Target: YbhB/YbcL family Raf kinase inhibitor-like protein (bacterial): MKLTSRAFDDRGQIPARYTRDGENVAPPLAWEDVPDGTAELAVVFECTTPTAQPPFTQWLLYGIDPTRRELPEGLGHKRDPDEPPEALHGTNSMGNVGYDGPLGSTGKRVSYVFRLLALDQPLGLEAAVHRDAFDESTRGHILAEAELGCTYDRPPV

Starting minibinder: MSEEERREALEIEREAEIVKRIFEEEGIEYDDDLIQAIVLAHRAGNEEQVEYMLRAVFKARLKRGEVSAENFERELEEFFERILRELR

In silico complex, binder last:
Amino acid sequence: MKLTSRAFDDRGQIPARYTRDGENVAPPLAWEDVPDGTAELAVVFECTTPTAQPPFTQWLLYGIDPTRRELPEGLGHKRDPDEPPEALHGTNSMGNVGYDGPLGSTGKRVSYVFRLLALDQPLGLEAAVHRDAFDESTRGHILAEAELGCTYDRPPV
Amino acid sequence: MSEEERREALEIEREAEIVKRIFEEEGIEYDDDLIQAIVLAHRAGNEEQVEYMLRAVFKARLKRGEVSAENFERELEEFFERILRELR
């Protein structure tokens, strides 16, 4: 399974548009090689610099139809267009339902990762679940995982 | 960028260094966006959001055995109050 974006290269710099310094909306995502037997897809976006447990979570999106191969750019908080209409947002680490992009740190390159999870059964979760409930629901059900890394260097003052 | 915006950005980074130091002194794991989110919530006067984020940190520490259930609320409150005190 492979995860990409047309907006940036793997481990490349994410455009400021998709950060808190810009429009604060999700970048476009695309993927391929979804395993047979996949019943649900989910996306997690998290900070990895430095690695913490639990990771600071920018975005949880789950309940995605397994036949989908892309997400449009522009997903944000709860009031954004319903595409994909079957999917649900979780509560991110800032306490918001939906996407909150990289905050970054001035003078430091901060790293993040998008994770696509192919799940062998529907999670059955409601909207606005927290990361710990999401993680518990996925445990033992992940058929495949793909990663797309990015960095953000917050503009200098 | 205006002089006011530049001054605010520098103050945010100074405050972030204070919060990082507190996490490090207490031996608590963090990532850069957590630190920035705490500072921004504090500057917005949103203490509930600060507590929300710190509670998530302490819940994870509880699961790892780094804080006891008996002491959870007290240690969280002490850490939260330290963050607020040092950011004054």

All structures and effects on binding described here are computational predictions, not measurements.

## Round 1

The first swap is L34->Y in binder helix 2, where leucine rests against target F56. The modelled interface deteriorates, and the starting sequence remains the working design. Tyrosine adds target P54, but binder Y52 loses target M94 and G95, and binder Q49 shifts its hydrogen bond from the target's M94 backbone to S93. These changes may outweigh the local gain.

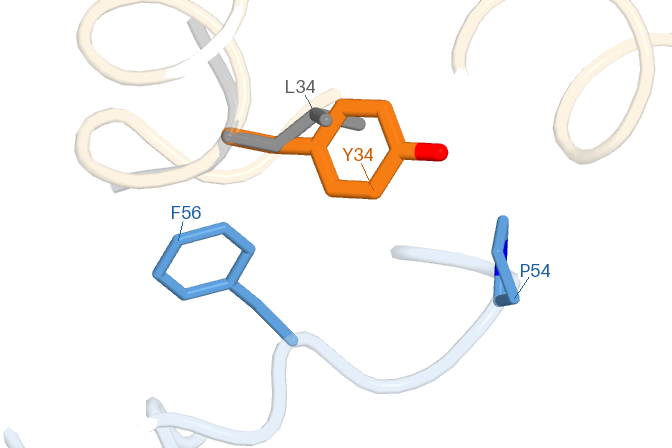
L34->Y beside target P54 and F56, with the old side chain gray, the new one orange and target residues blue. Throughout, dashed lines are the polar contacts of just the one model drawn; the text goes by what most predictions agree on, which may be fewer bonds.

## Round 2

A9->G and E13->A alter helix 1, which grazes target V157 and contacts T106 through these residues. E29->K changes a loop residue hydrogen-bonded to the target's Q53 backbone, and A60->L a helix 3 residue against target P54. Predicted affinity decreases sharply, and the set is dropped. No reliable binding mode emerges, so the loss cannot be traced to one swap.

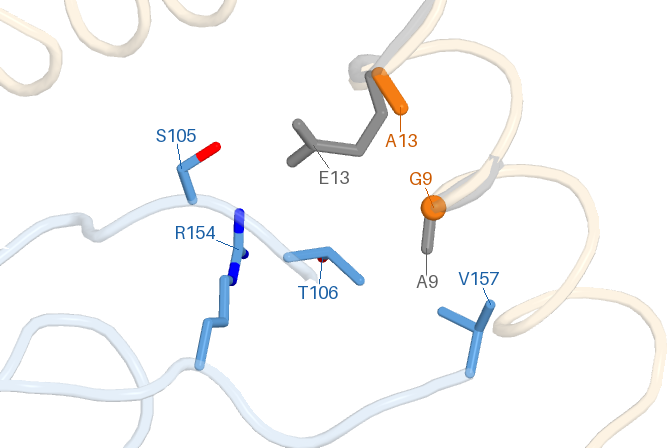
E13->A and A9->G, overlaid on the earlier pose, near target S105, T106, R154 and V157.

## Round 3

D33->I replaces a helix 2 aspartate nestled among target C47, F56, L103 and Y112. It hydrogen-bonds to target Q58 and Y112 and to the backbone of L103 and G104. The swap is predicted to be strongly deleterious and is discarded. The model cannot place this variant with confidence, probably because isoleucine leaves the pocket's polar groups without a partner.

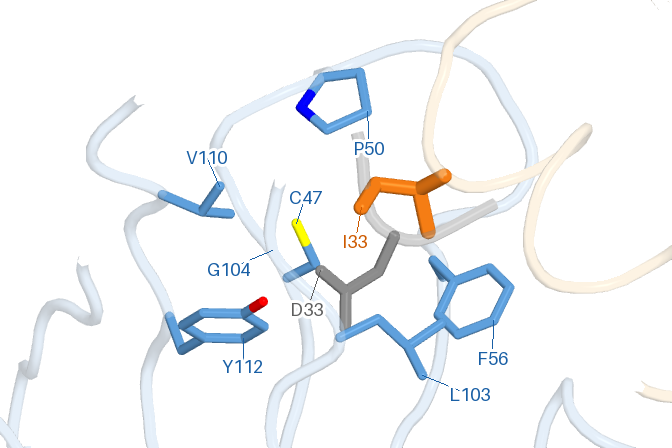
D33->I with target C47, F56, L103, G104 and Y112.

## Round 4

D33->G is paired with D31->V. Loop residue D31 touches target C47, P50 and F56 and hydrogen-bonds to the F56 backbone. The modelled interface deteriorates severely, and neither swap is kept. The binder's position becomes uncertain. Removing the D33 side chain could suffice to explain this, although valine's share is unknown.

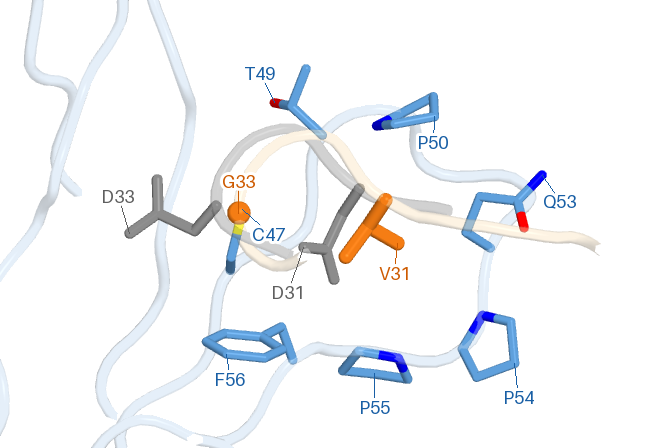
D33->G and D31->V near target C47, P50 and F56.

## Round 5

This round combines D33->L, L34->I, Q36->T and Q49->Y. Alongside D33 in its pocket and L34 on target F56, Q36 contacts target L103 and G104 and hydrogen-bonds to R154. Q49, in helix 3, bonds to the target's M94 backbone. A large decrease in predicted affinity rules the set out. No dependable complex forms, again consistent with losing the D33 carboxylate, though the other swaps may contribute.

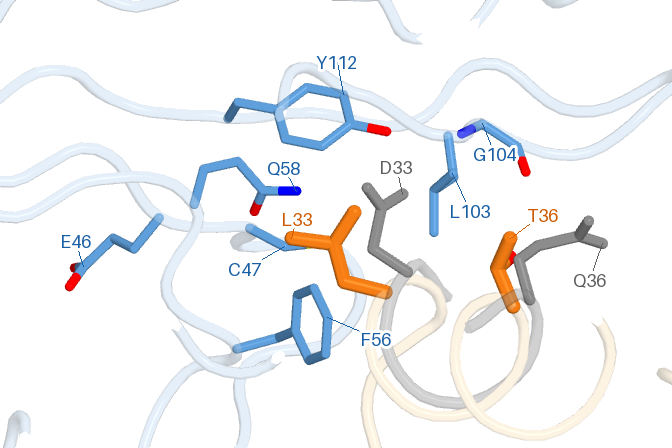
D33->L and Q36->T, overlaid on the earlier pose, with target F56, Q58, L103, G104 and Y112.

## Round 6

Y30->V changes a loop residue that only brushes target P50 and A52. D32->P changes the start of helix 2, where aspartate forms a backbone hydrogen bond with target T49, touches V110 and makes a salt bridge with K108. The pair is predicted to be beneficial and enters the working design.

V30 has no persistent target contact, and P32 retains only target V110, so added contacts do not explain the gain. Proline suits the first turn of a helix and may steady the neighbouring D33, but neither swap is tested alone.

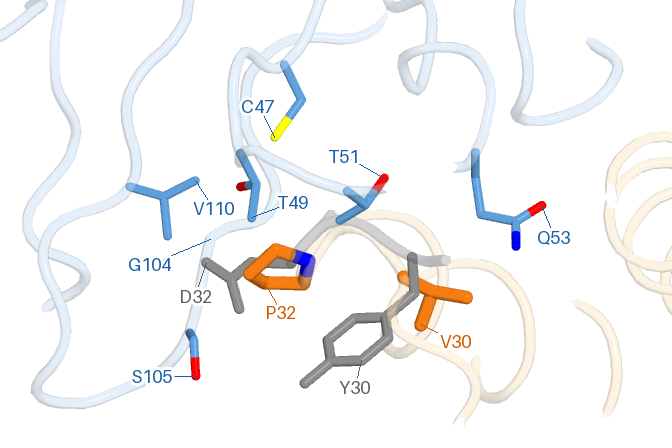
D32->P and Y30->V near target T49, T51 and V110.

## Round 7

L34->Y returns, now alongside V30 and P32, with leucine still lying against target F56. The modelled interface improves, and tyrosine is carried forward. Its ring spans target P54, P55 and F56, while binder Q49 gains contact with target M94. Aromatic rings pair well with prolines, and the contrast with round 1 suggests that the altered neighbourhood lets this one settle more favorably.

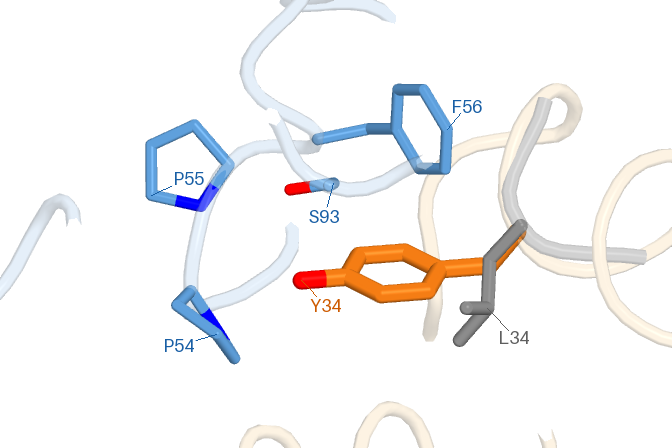
L34->Y with target P54, P55, F56 and S93.

## Round 8

The swaps are R6->Y, A9->I, D31->Y and Q49->I. R6 grazes target V157 and A9 touches it. D31 contacts target C47 and F56 and bonds to the T49 and F56 backbones, while Q49 bonds to the target's S93 backbone and touches M94. Predicted affinity decreases markedly, leaving the working design unchanged.

Y6 and I9 both meet target V157, and Y31 spreads widely over the target loop between C47 and F56. I49, however, loses the hydrogen bond and only skims target M94 and G95. That loss or crowding by Y31 may be responsible, but broader contact alone is evidently not enough.

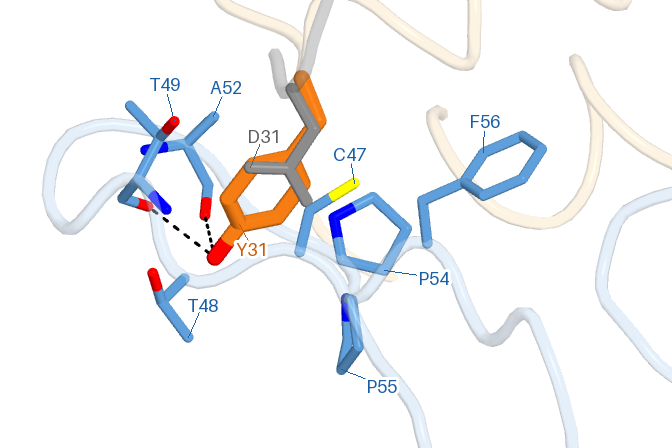
D31->Y with target C47, T48, T49, A52, P54, P55 and F56.

## Round 9

D33->V is tested alone, replacing the aspartate that still bonds to target Q58, Y112, L103 and G104. It is predicted to be highly deleterious and is rejected. Valine occupies the site, touching target C47, F56 and L103, but makes none of those hydrogen bonds. Nonpolar contact apparently cannot substitute for them.

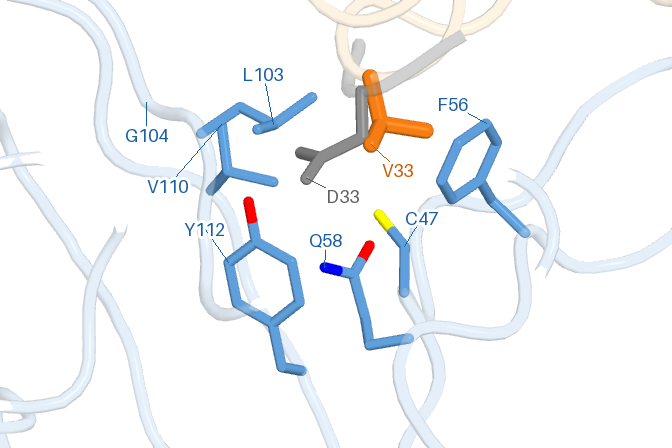
D33->V among target C47, F56, Q58, L103, G104 and Y112.

## Round 10

A9->V, E13->I, D33->Q and A37->V are combined. A9 touches target V157, E13 hydrogen-bonds to target T106, D33 fills its pocket and A37 lies against target F56. The modelled interface deteriorates greatly, and the swaps are set aside. The model finds no convincing placement. Although glutamine can hydrogen-bond, it is longer than aspartate and uncharged, so it may fit poorly. The accompanying swaps prevent a firm conclusion.

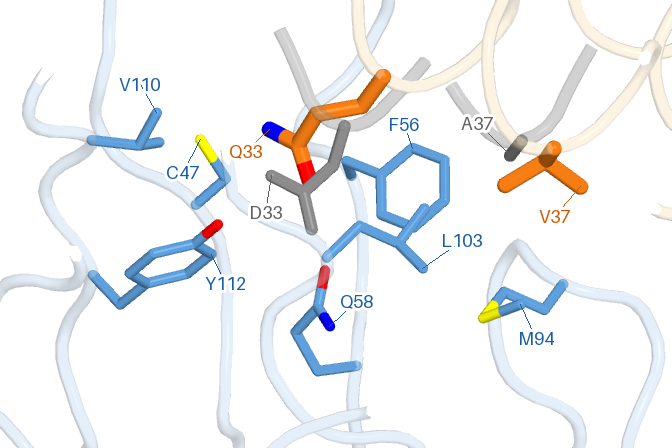
D33->Q and A37->V near target F56, Q58, M94, L103 and Y112.

## Round 11

This round applies L10->N, E29->D, P32->E and A60->I, at residues touching target V157, A52, V110 and Q53, respectively. Predicted affinity decreases steeply, so the working design stands.

E32 restores the salt bridge to target K108, D29 bonds to target T51 and Q53, and I60 adds target P54. Meanwhile, N10 retreats from target V157, binder Y34 loses target P55, and binder Q36 and Q49 lose contacts with target R154 and M94. Removing proline may unsettle helix 2, but no single cause is established.

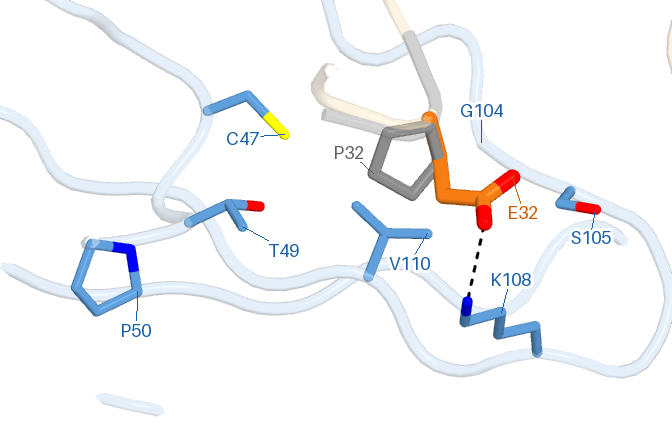
P32->E with target T49, K108 and V110.

## Round 12

L10->Y and D31->R accompany two helix 2 swaps, A37->P and L40->F. L10 touches target V157, D31 lies against the target's C47 to F56 loop, A37 meets target F56, and L40 brushes target R20 and L103. The combination is predicted to be severely deleterious and is not retained. Its binding mode is unresolved. Proline within a helix disrupts backbone hydrogen bonding, and arginine may be too long for position 31, so either could contribute.

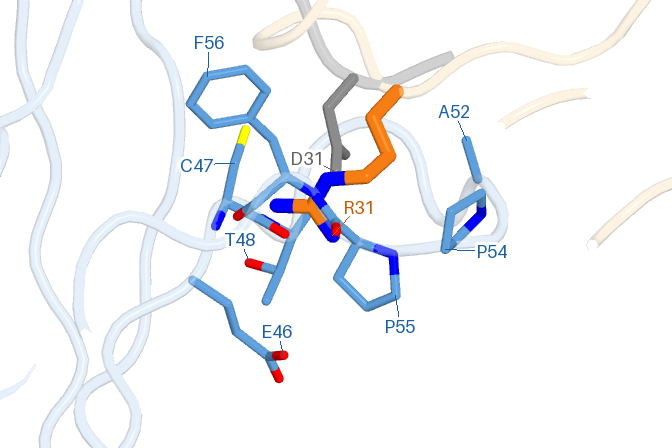
D31->R, overlaid on the earlier pose, near target C47, T48, A52, P54, P55 and F56.

## Round 13

The swaps are E8->I, D31->P, Y52->N and A60->S. E8 has no lasting target contact, and D31 bonds to the target's T49 and F56 backbones. In helix 3, Y52 touches and hydrogen-bonds to target H130, while A60 meets target Q53. Predicted affinity increases, and all four join the working design.

P31 gives up the hydrogen bonds but fits against target C47, T48, A52, P54 and P55. S60 adds target P54, and binder R64 gains target Q53, whereas I8 and N52 make no regular contact. A compact, rigid P31 plausibly complements the target loop, although its effect is not isolated.

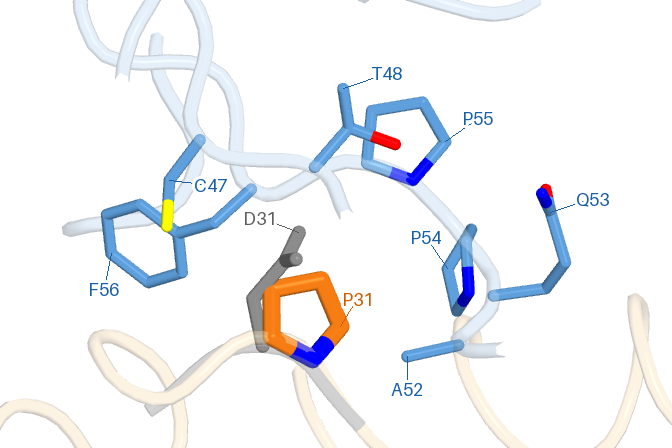
D31->P with target C47, T48, A52, P54 and P55.

## Round 14

E29->K reverses the charge of a loop residue that now hydrogen-bonds to target T51 and lies against T51 and A52. The modelled interface deteriorates substantially, and glutamate stays. Lysine only grazes target A52, while binder P31 loses target P54 and P55 and binder D33 loses target C47. E29 therefore seems to help position the whole segment, which may also bear on round 2.

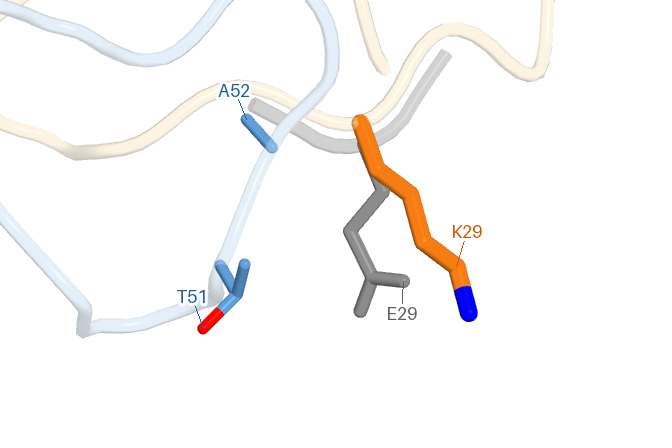
E29->K beside target T51 and A52.

## Round 15

L10->D replaces a helix 1 leucine in contact with target V157. The swap is predicted to be neutral and is not adopted. Aspartate has no sustained target contact, and binder Q36 loses its hydrogen bond to target R154. Both interactions appear dispensable in this design.

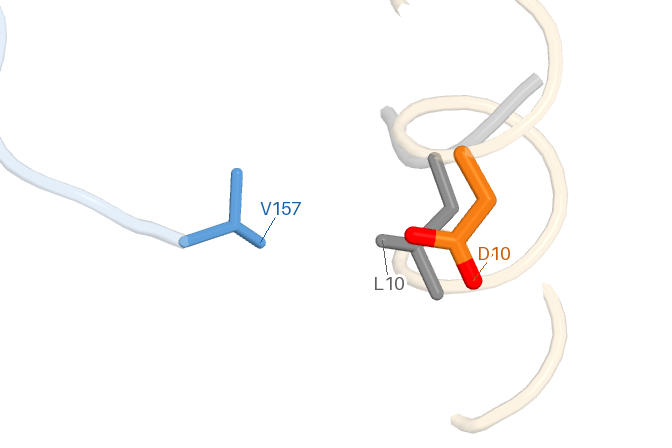
L10->D near target V157.

## Final design and target preferences

The best design comes from round 13 and carries E8->I, Y30->V, D31->P, D32->P, L34->Y, Y52->N and A60->S. Its modelled interface is confident and greatly improved over the start.

Final sequence: MSEEERRIALEIEREAEIVKRIFEEEGIEVPPDYIQAIVLAHRAGNEEQVENMLRAVFKSRLKRGEVSAENFERELEEFFERILRELR

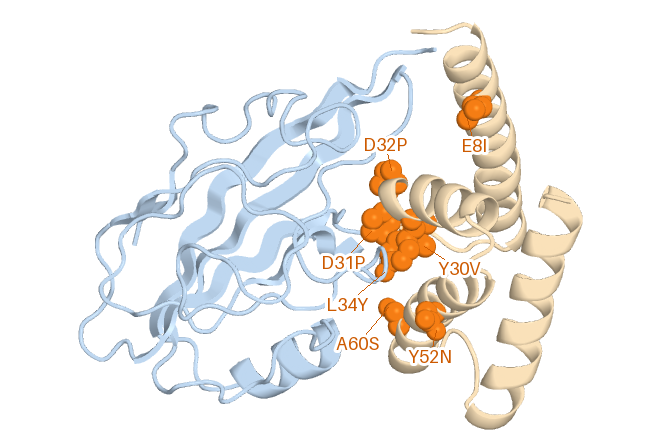
The final complex, with the target pale blue, the binder pale orange and side chains differing from the start as orange spheres.

The predictions favor an interface centred on binder D33, whose short carboxylate side chain bonds to target Q58, Y112 and the L103 and G104 backbone. Every variant replacing it fares much worse. Glutamate is favored over lysine at binder position 29, beside target T51.

Prolines at binder positions 31 and 32 appear to suit the target's C47 to P55 loop and V110, though each arrived with other swaps. Tyrosine at 34 covers target P54, P55 and F56, but is favored only after the changes at 30 and 32. More tentatively, the predictions support small residues at binder positions 37 and 60, and a polar Q49 facing the target's S93 and M94 backbone.

Nonpolar residues at 33 and lysine at 29 are the clearest things to avoid, with weaker evidence against bulky residues at 31 and proline at 37. The binder's L10 contact with target V157 and a salt bridge to target K108 both appear optional.